User: The target is an XkdX family protein from Bacillus, and the binder is an antibody Fv. Where do they meet?

Target: MKKLNFWVYALFYKWASTEMVKQAMGYNDCSAEDLAEGVAAHYITPEEFQEITGETYENYKNVMS

Starting design: VH: EVQLVESGGGLVQPGGSLRLSCAASGFTFSDSFMNWVRQAPGKGLEWVGFIRSEKFNDTTEYSTSVKGRFTISRDNSKNTLYLQMNSLRAEDTAVYYCARVSDNNGLDFWGQGTLVTVSS VL: DIQMTQSPSSLSASVGDRVTITCRASSSLEKVHWYQQKPGKAPKLLIYDTSSLESGVPSRFSGSGSGTDYTLTISSLQPEDFATYYCQQTQERPVTFGQGTKLEIK

Predicted complex (target, then binder):
């Protein structure tokens, strides 16, 4: 199994909130691609992805294709 | 090499106070989320609480058994984690470990522990 | 609080045996972590995320499970595997551990 970014796990295991993950993105400690990998692996919900990135997961996935 | 070393354990009377230290080296301590976990003699592991990194203002969460009595803090300039224990009770007798939250969010490095004995 | 109940509480086994330790959560989870603790030592992370091996952990260790039931399996027991094993959940607060399973040499 592919190892996910720290912040994907931190959100899932509740060491961090969605707001903290958004701040971590601002620090360049994770990327939208890292979070999208988390959605695909079912650690992050599409709703959480949108809350953090400002973009729906479906729109992000379509642009990256 | 990651290293965590607890100190400050000892004998204390019920109602007393004690401060434990955890000296960290081998990683960027100020970026870490850190935990305290305790183990009563001959018993299992019990989570005490954790503290977030400096970027998140060192915010903390505690188990219900210690909330209001124990305070976790850190001094990032000294790479040191602290546990202030107040209003100590016999059931707080344990070996106290500090532990780091890893990249996979398990607790990947633990100190050797320090024994706190609460006895009249 | 989520109670994590391990079974058996202790067992004796011989080198080369296949050993299975279970961890049952009082309510549904998705993932657990497993730790090994030898006497007088701090716990060591073995398995994170239910089934992923921590770096340096031998492949004879494996983990599985979902919902309320999780297992740790040692496929061929070695002398260095005699220890107490703990499961842990961190999805709900407070963080909780199982009570431990002591594995002894027969």
């Amino acid at each position: 199994m592919k190892k996910l970014n720290f912040w994907v796990y931190a959100l899932f295991y509740k060491w961090a909130s969605t707001e903290m993950v958004k701040q971590a993105m601002g620090y360049n400690d994770c990327s939208a691609e890292d979070l999208a990998e988390g959605v695909a692996a079912h650690y992050i919900t599409p709703e959480e992805f949108q809350e953090i990135t400002g973009e729906t997961y479906e729109n992000y996935k379509n642009v990256m294709s | 090499e990651v290293q965590l070393v607890e100190s400050g354990g000892g004998l204390v009377q019920p109602g007393g106070s004690l401060r434990l230290s955890c000296a960290a080296s081998g990683f960027t301590f100020s970026d870490s989320f850190m935990n305290w976990v305790r183990q009563a003699p001959g018993k299992g592991l019990e989570w005490v609480g954790f503290i977030r990194s400096e970027k998140f203002n060192d915010t903390t969460e505690y188990s219900t058994s210690v909330k209001g009595r124990f305070t976790i803090s850190r001094d990032n300039s000294k790479n040191t984690l602290y546990l202030q224990m107040n209003s100590l009770r016999a059931e707080d007798t344990a070996v106290y470990y500090c532990a780091r939250v890893s990249d996979n969010n398990g607790l990947d490095f633990w100190g050797q522990g320090t024994l706190v004995t609460v006895s009249s | 609080d989520i109670q994590m109940t391990q079974s058996p509480s202790s067992l004796s086994a011989s080198v080369g045996d296949r050993v299975t330790i279970t961890c049952r959560a009082s309510s549904s989870l998705e993932k657990v972590h497993w730790y090994q603790q030898k006497p007088g030592k701090a716990p060591k992370l073995l398995i994170y995320d239910t089934s992923s091996l921590e770096s340096g952990v031998p492949s004879r260790f494996s983990g599985s499970g979902s919902g309320t039931d999780y297992t740790l399996t040692i496929s061929s027991l070695q002398p260095e595997d005699f220890a107490t094993y703990y499961c842990q959940q961190t999805q709900e607060r407070p963080v909780t551990f199982g009570q431990g399973t002591k594995l002894e040499i027969k």

Expert: At a largely aromatic site, including target Phe6, Trp7, Tyr9, Phe12, Tyr13 and Met20 in helices, and Lys14, Trp15 and Tyr43 in loops. No binder here has been made or assayed; structures and outcomes alike are computed. Numbering runs sequentially along each chain.

User: Heavy-chain Asp103 grazes target Lys3, Phe6 and Tyr9, while light-chain Lys31 lies against target Phe12, Tyr13 and Tyr43. Would Asp103→Tyr + Lys31→Tyr strengthen binding?

Expert: No, predicted binding weakens greatly. The complex cannot be placed reliably, so neither replacement can be singled out.

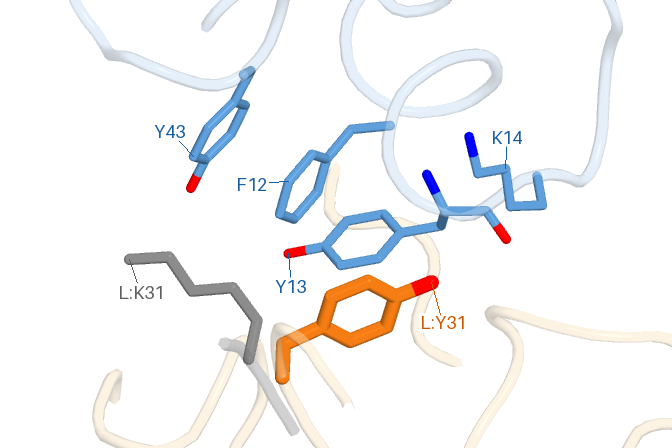
Light-chain Lys31→Tyr, old side chain gray and new orange, with target Phe12, Tyr13, Lys14 and Tyr43 in blue. These views use one predicted model apiece and draw its polar contacts as dashes; some don't hold up in repeat predictions, and the text doesn't count them.

User: Would light-chain Lys31→Tyr alone, beside those same target rings, give me a better binder?

Expert: No, a worse one is predicted, again with uncertain placement. The smaller loss suggests that heavy-chain Tyr103 adds to the harm in that pairing.

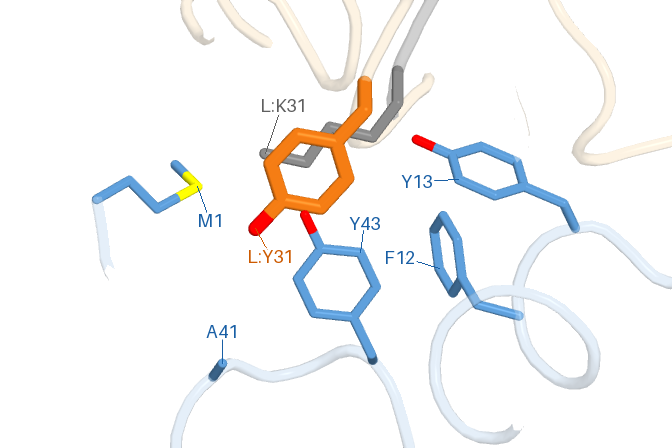
Light-chain Lys31→Tyr with target Phe12, Tyr13 and Tyr43.

User: Light-chain Thr90 touches target Tyr13 and Trp15. Does Thr90→Ile favor binding or disfavor it?

Expert: Neither, the predictions suggest. Isoleucine meets the same rings. Heavy-chain Asn104 now reaches target Tyr9 and heavy-chain Asn105 hydrogen-bonds to target Trp15, without evident benefit.

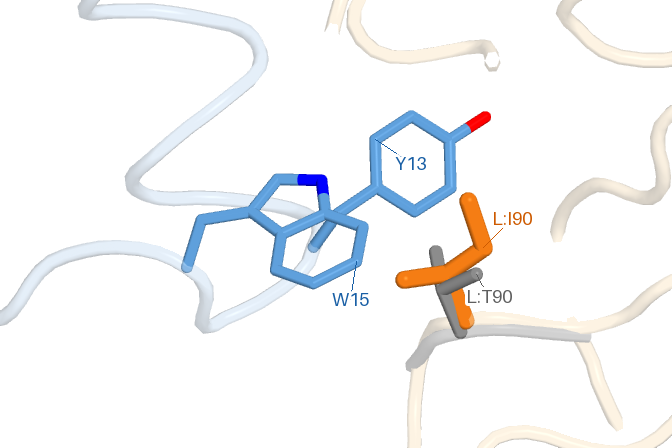
Light-chain Thr90→Ile with target Tyr13 and Trp15.

User: Light-chain Glu30 rests against target Phe12. Is Glu30→Arg likely to reinforce the interaction?

Expert: No, it is predicted to undermine it. Reversing the charge may be responsible, but there is no dependable structure to check.

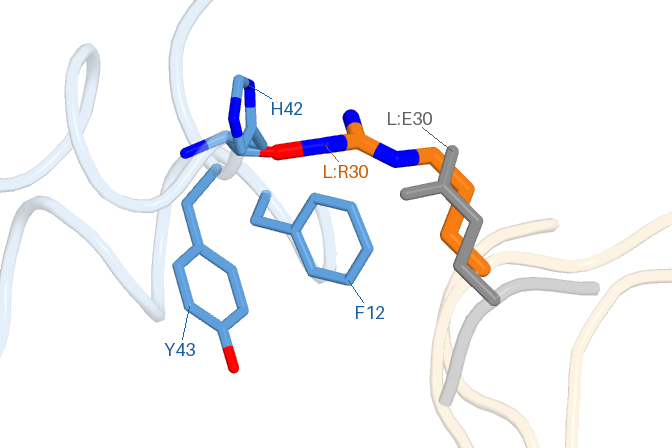
Light-chain Glu30→Arg with target Phe12, His42 and Tyr43.

User: Heavy-chain Arg52 hydrogen-bonds to the target's Trp15 backbone and touches its Met20. With Arg52→Leu, would binding get stronger?

Expert: No, it is predicted to become far weaker. The new contacts are uncertain, but leucine's side chain cannot donate that hydrogen bond, which may contribute.

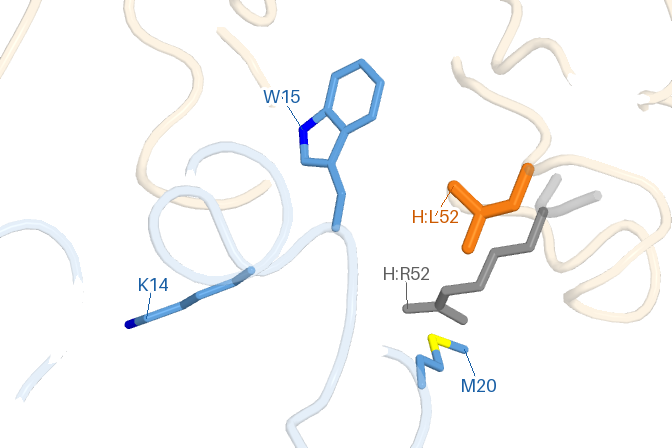
Heavy-chain Arg52→Leu with target Lys14, Trp15 and Met20.

User: Heavy-chain Asn105 sits among target Phe6, Tyr9, Ala10, Tyr13 and Trp15, hydrogen-bonding to the Ala10 backbone. Would heavy-chain Asn105→Ile + light-chain Thr90→Ile make a better binder than the starting design?

Expert: Yes, a better one is predicted, and this variant becomes the working design. Heavy-chain Ile105 loses the hydrogen bond but keeps those neighbors, and the light-chain Ile90 backbone gains a hydrogen bond to target Trp15. A nonpolar side chain probably suits this aromatic pocket. Since Thr90→Ile alone is neutral, the gain seems to come from Ile105 or the combination.

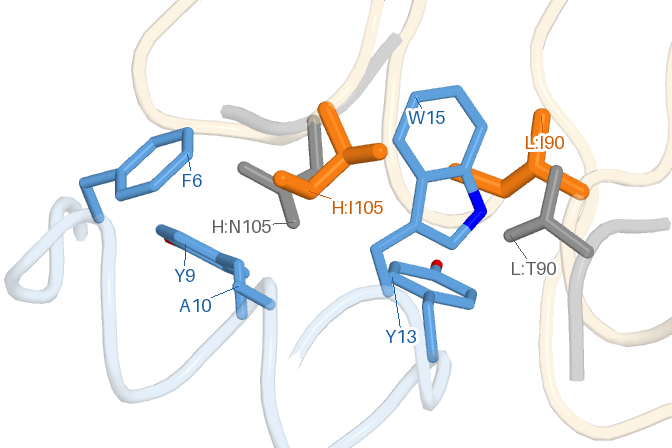
Heavy-chain Asn105→Ile + light-chain Thr90→Ile with target Phe6, Tyr9, Ala10, Tyr13 and Trp15.

User: Heavy-chain Asn104 now touches target Tyr9. Does Asn104→His help or hinder binding?

Expert: Neither, as modelled. Histidine meets the same tyrosine and apparently adds nothing.

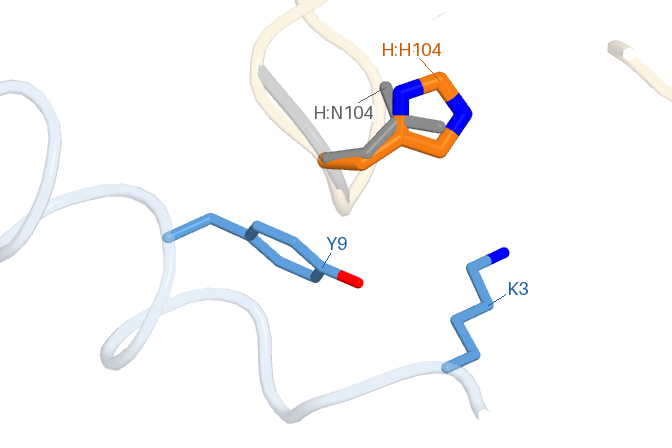
Heavy-chain Asn104→His with target Lys3 and Tyr9.

User: Heavy-chain Phe33 contacts target Phe6, Trp7 and Trp15. Is Phe33→Trp likely to reinforce the interaction?

Expert: Yes, reinforcement is predicted, and it joins the working design. Tryptophan keeps those partners and reaches target Met20. Its broader ring plausibly outweighs two losses: heavy-chain Val101 leaves target Trp15, and light-chain Arg93 drops its hydrogen bond to the target's Tyr13 backbone.

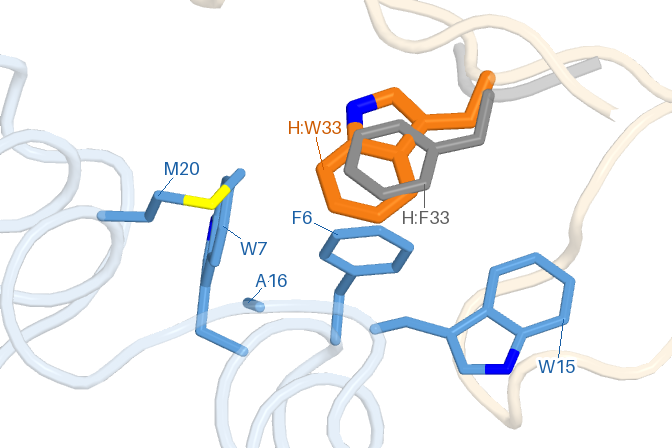
Heavy-chain Phe33→Trp with target Phe6, Trp7, Trp15 and Met20.

User: Light-chain Lys31 now touches only target Phe12 and Tyr13. If this design carried Lys31→Tyr, would binding strengthen?

Expert: No, predicted binding stays about the same. Tyrosine adds target Tyr43, while light-chain His33 loses target Tyr13, perhaps an even trade. The earlier penalty seems to depend on the surrounding design.

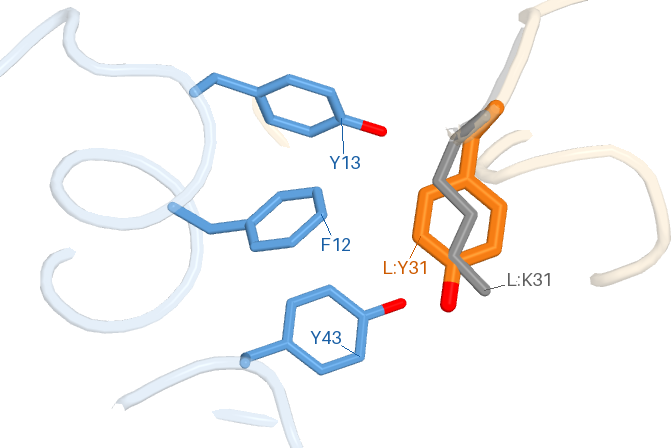
Light-chain Lys31→Tyr with target Phe12, Tyr13 and Tyr43.

User: Heavy-chain Arg52 still holds target Trp15 and Met20, and light-chain framework Tyr48 brushes target Met1, Lys3 and Tyr9. Would Arg52→Tyr + Tyr48→Gln give me a better binder?

Expert: No, a far worse one is predicted. Heavy-chain Tyr52 preserves arginine's contacts, but light-chain Gln48 has no lasting partner, and light-chain Asp49 loses its packing against target Tyr43. Heavy-chain Asp103 even gains a salt bridge to target Lys3, so the contacts hardly explain the drop, and either replacement could be responsible.

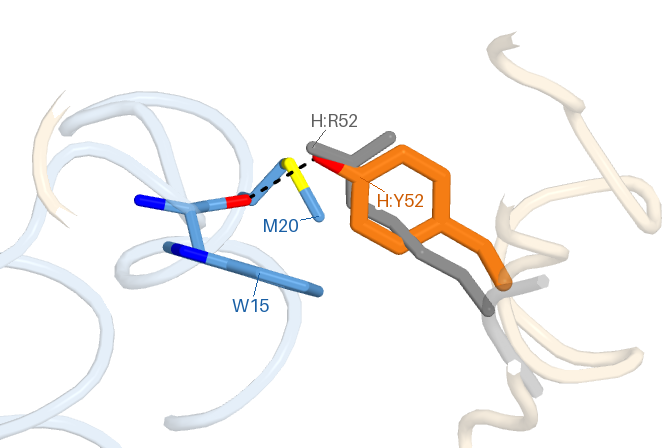
Heavy-chain Arg52→Tyr with target Trp15 and Met20.

User: In the working design, heavy-chain Asp103 touches target Phe6. Does Asp103→Tyr alone favor binding or disfavor it?

Expert: It favors predicted binding and is carried forward. Tyrosine spans target Lys3, Phe6 and Tyr9, probably covering this aromatic patch better than a small carboxylate. Its earlier poor showing involves a different background and a second replacement.

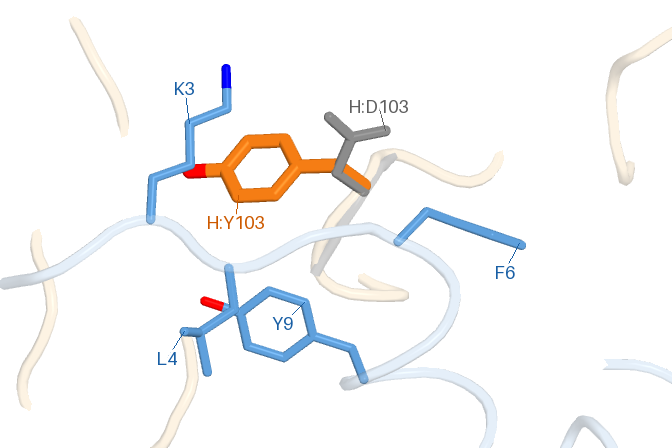
Heavy-chain Asp103→Tyr with target Lys3, Phe6 and Tyr9.

User: Heavy-chain Phe56 lies against target Trp7, Met20 and Gln23. Should Phe56→Trp reinforce the interaction?

Expert: No, it is expected to leave it as is. Tryptophan adds target Tyr27, but heavy-chain Arg52 loses target Met20, possibly cancelling the gain.

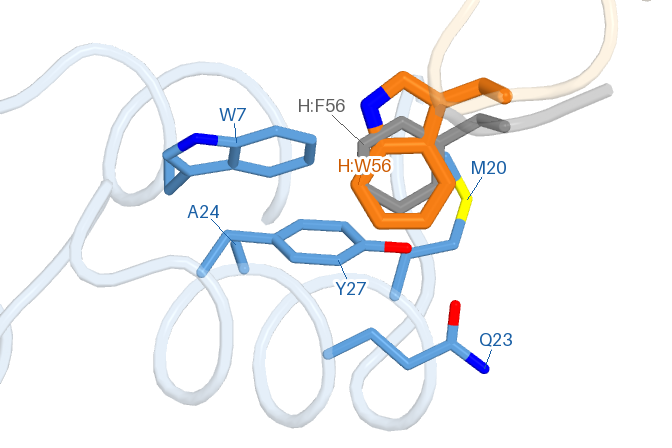
Heavy-chain Phe56→Trp with target Trp7, Met20, Gln23 and Tyr27.

User: Light-chain Arg93 hydrogen-bonds to the target backbone at Tyr13 and Lys14 and touches its Trp15; light-chain Leu53 makes no persistent contact. Would Leu53→Ser + Arg93→Ile strengthen binding?

Expert: No, predicted binding falls sharply. Neither new residue engages the target consistently. Losing arginine's hydrogen bonds is the likeliest cause, though this variant does not isolate it.

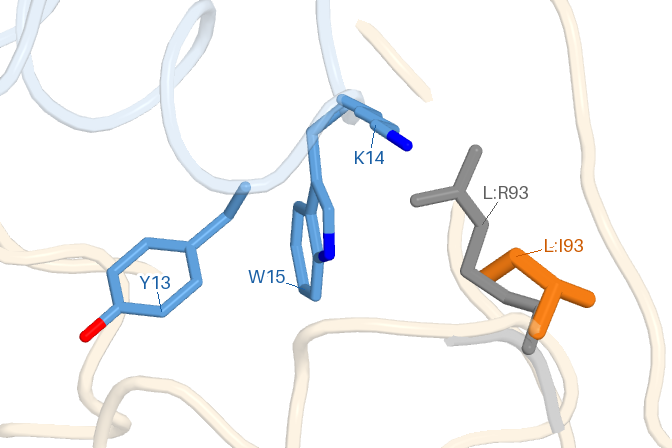
Light-chain Arg93→Ile with target Tyr13, Lys14 and Trp15.

User: Would light-chain Leu53→Asn, at that noncontacting position, give me a better binder?

Expert: No, an equivalent one is predicted. Asparagine also stays clear of the target, which fits the suspicion about light-chain Arg93.

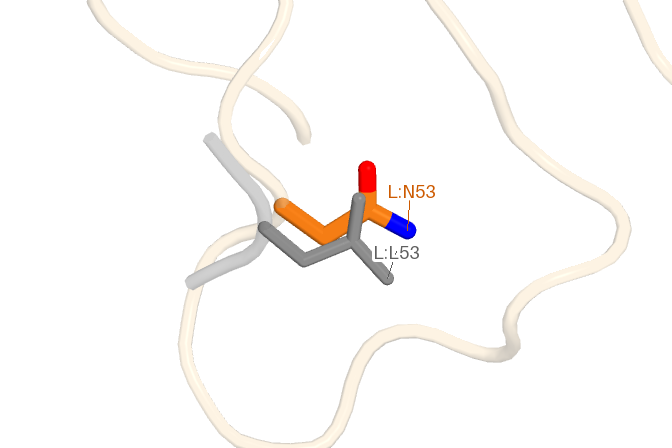
Light-chain Leu53→Asn, with no target residue near enough to draw.

User: Light-chain Ile90 touches target Tyr13 and Trp15, its backbone hydrogen-bonding to the latter. Is Ile90→Val favorable or unfavorable?

Expert: Neither, by prediction. Valine keeps these interactions, so the extra carbon appears dispensable.

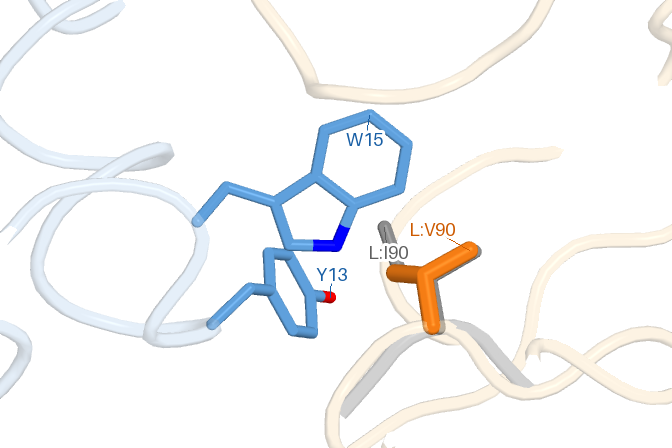
Light-chain Ile90→Val with target Tyr13 and Trp15.

User: Light-chain Tyr48 now skims target Tyr9. Is Tyr48→Leu likely to reinforce binding?

Expert: No, it undermines predicted binding. Leucine makes no lasting contact, and light-chain Asp49 again loses its packing against target Tyr43. The framework ring may help position its neighbor.

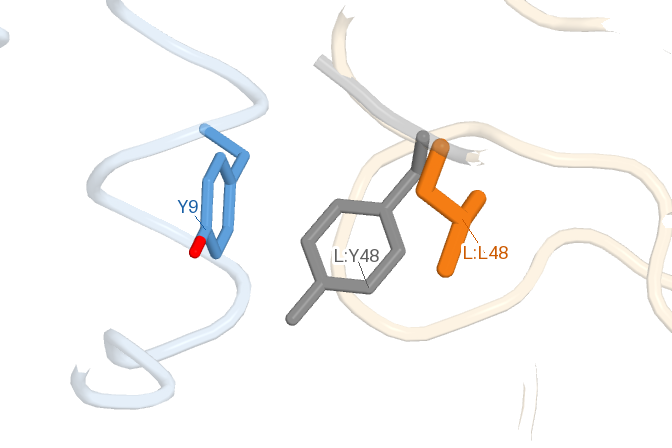
Light-chain Tyr48→Leu with target Tyr9.

User: Light-chain Lys31 still meets target Phe12 and Tyr13. With heavy-chain Tyr103 present, would Lys31→Tyr strengthen binding?

Expert: No, computed binding stays about level. Tyrosine adds packing and a hydrogen bond with target Tyr43; the contacts do not explain why no gain follows.

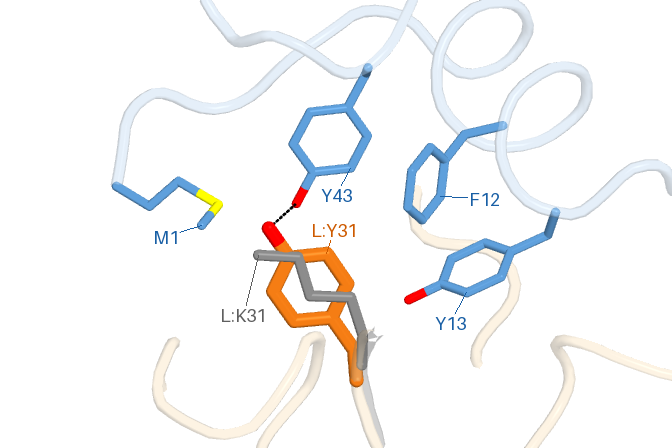
Light-chain Lys31→Tyr with target Met1, Phe12, Tyr13 and Tyr43.

User: Heavy-chain Ile105 nestles among target Phe6, Tyr9, Ala10, Tyr13 and Trp15, and light-chain Ser52 grazes target Met1. Would Ile105→Leu + Ser52→Asn give me a better binder?

Expert: No, a comparable one is predicted. Leucine keeps the same partners, and asparagine settles against target Met1. The pocket seems to accept either aliphatic shape.

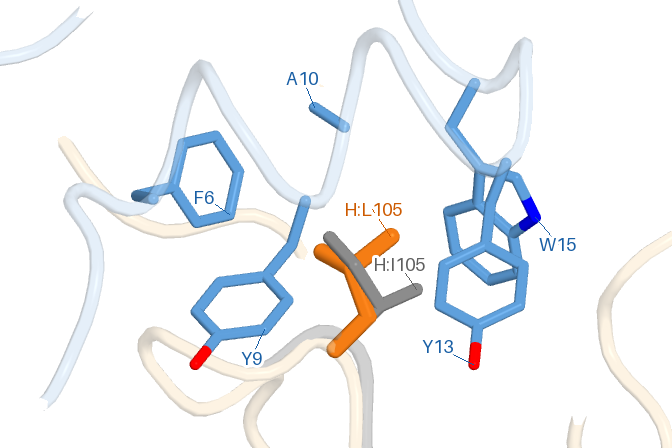
Heavy-chain Ile105→Leu with target Phe6, Tyr9, Ala10, Tyr13 and Trp15.

User: Which design comes out best overall?

Expert: The one carrying heavy-chain Phe33→Trp + Asp103→Tyr + Asn105→Ile and light-chain Thr90→Ile. It is predicted to bind far better than the start, with a confidently modelled interface.

Final design: VH: EVQLVESGGGLVQPGGSLRLSCAASGFTFSDSWMNWVRQAPGKGLEWVGFIRSEKFNDTTEYSTSVKGRFTISRDNSKNTLYLQMNSLRAEDTAVYYCARVSYNIGLDFWGQGTLVTVSS VL: DIQMTQSPSSLSASVGDRVTITCRASSSLEKVHWYQQKPGKAPKLLIYDTSSLESGVPSRFSGSGSGTDYTLTISSLQPEDFATYYCQQIQERPVTFGQGTKLEIK

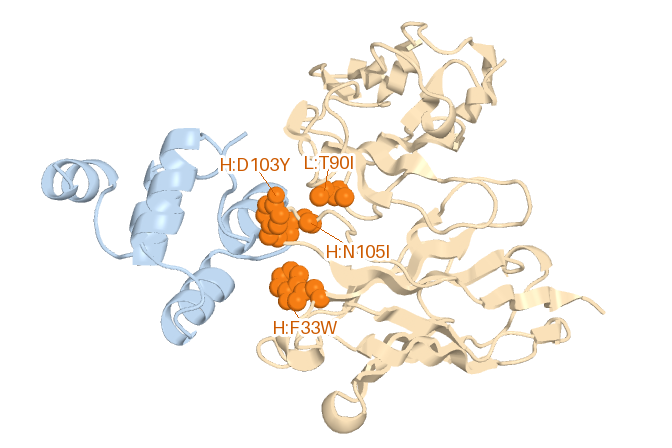
The whole final complex, target pale blue and binder pale orange, with side chains that differ from the start as orange spheres.

User: What does this target want from a binder?

Expert: The predictions favor nonpolar coverage of its aromatic face: tryptophan at heavy-chain 33, tyrosine at 103, and isoleucine or apparently leucine at 105. Heavy-chain 56 accepts phenylalanine or tryptophan, and light-chain 90 isoleucine or valine.

Around that core, they favor keeping heavy-chain Arg52 and light-chain Arg93, which hydrogen-bond to the target backbone, although the evidence for Arg93 comes from a paired replacement. Light-chain Tyr48 also seems worth keeping, beside the Asp49 that hydrogen-bonds to target Tyr13 and Tyr43.

They argue against leucine at heavy-chain 52 or light-chain 48, and arginine at light-chain 30. Extra aromatic surface is not rewarded everywhere: tyrosine at light-chain 31 is neutral at best.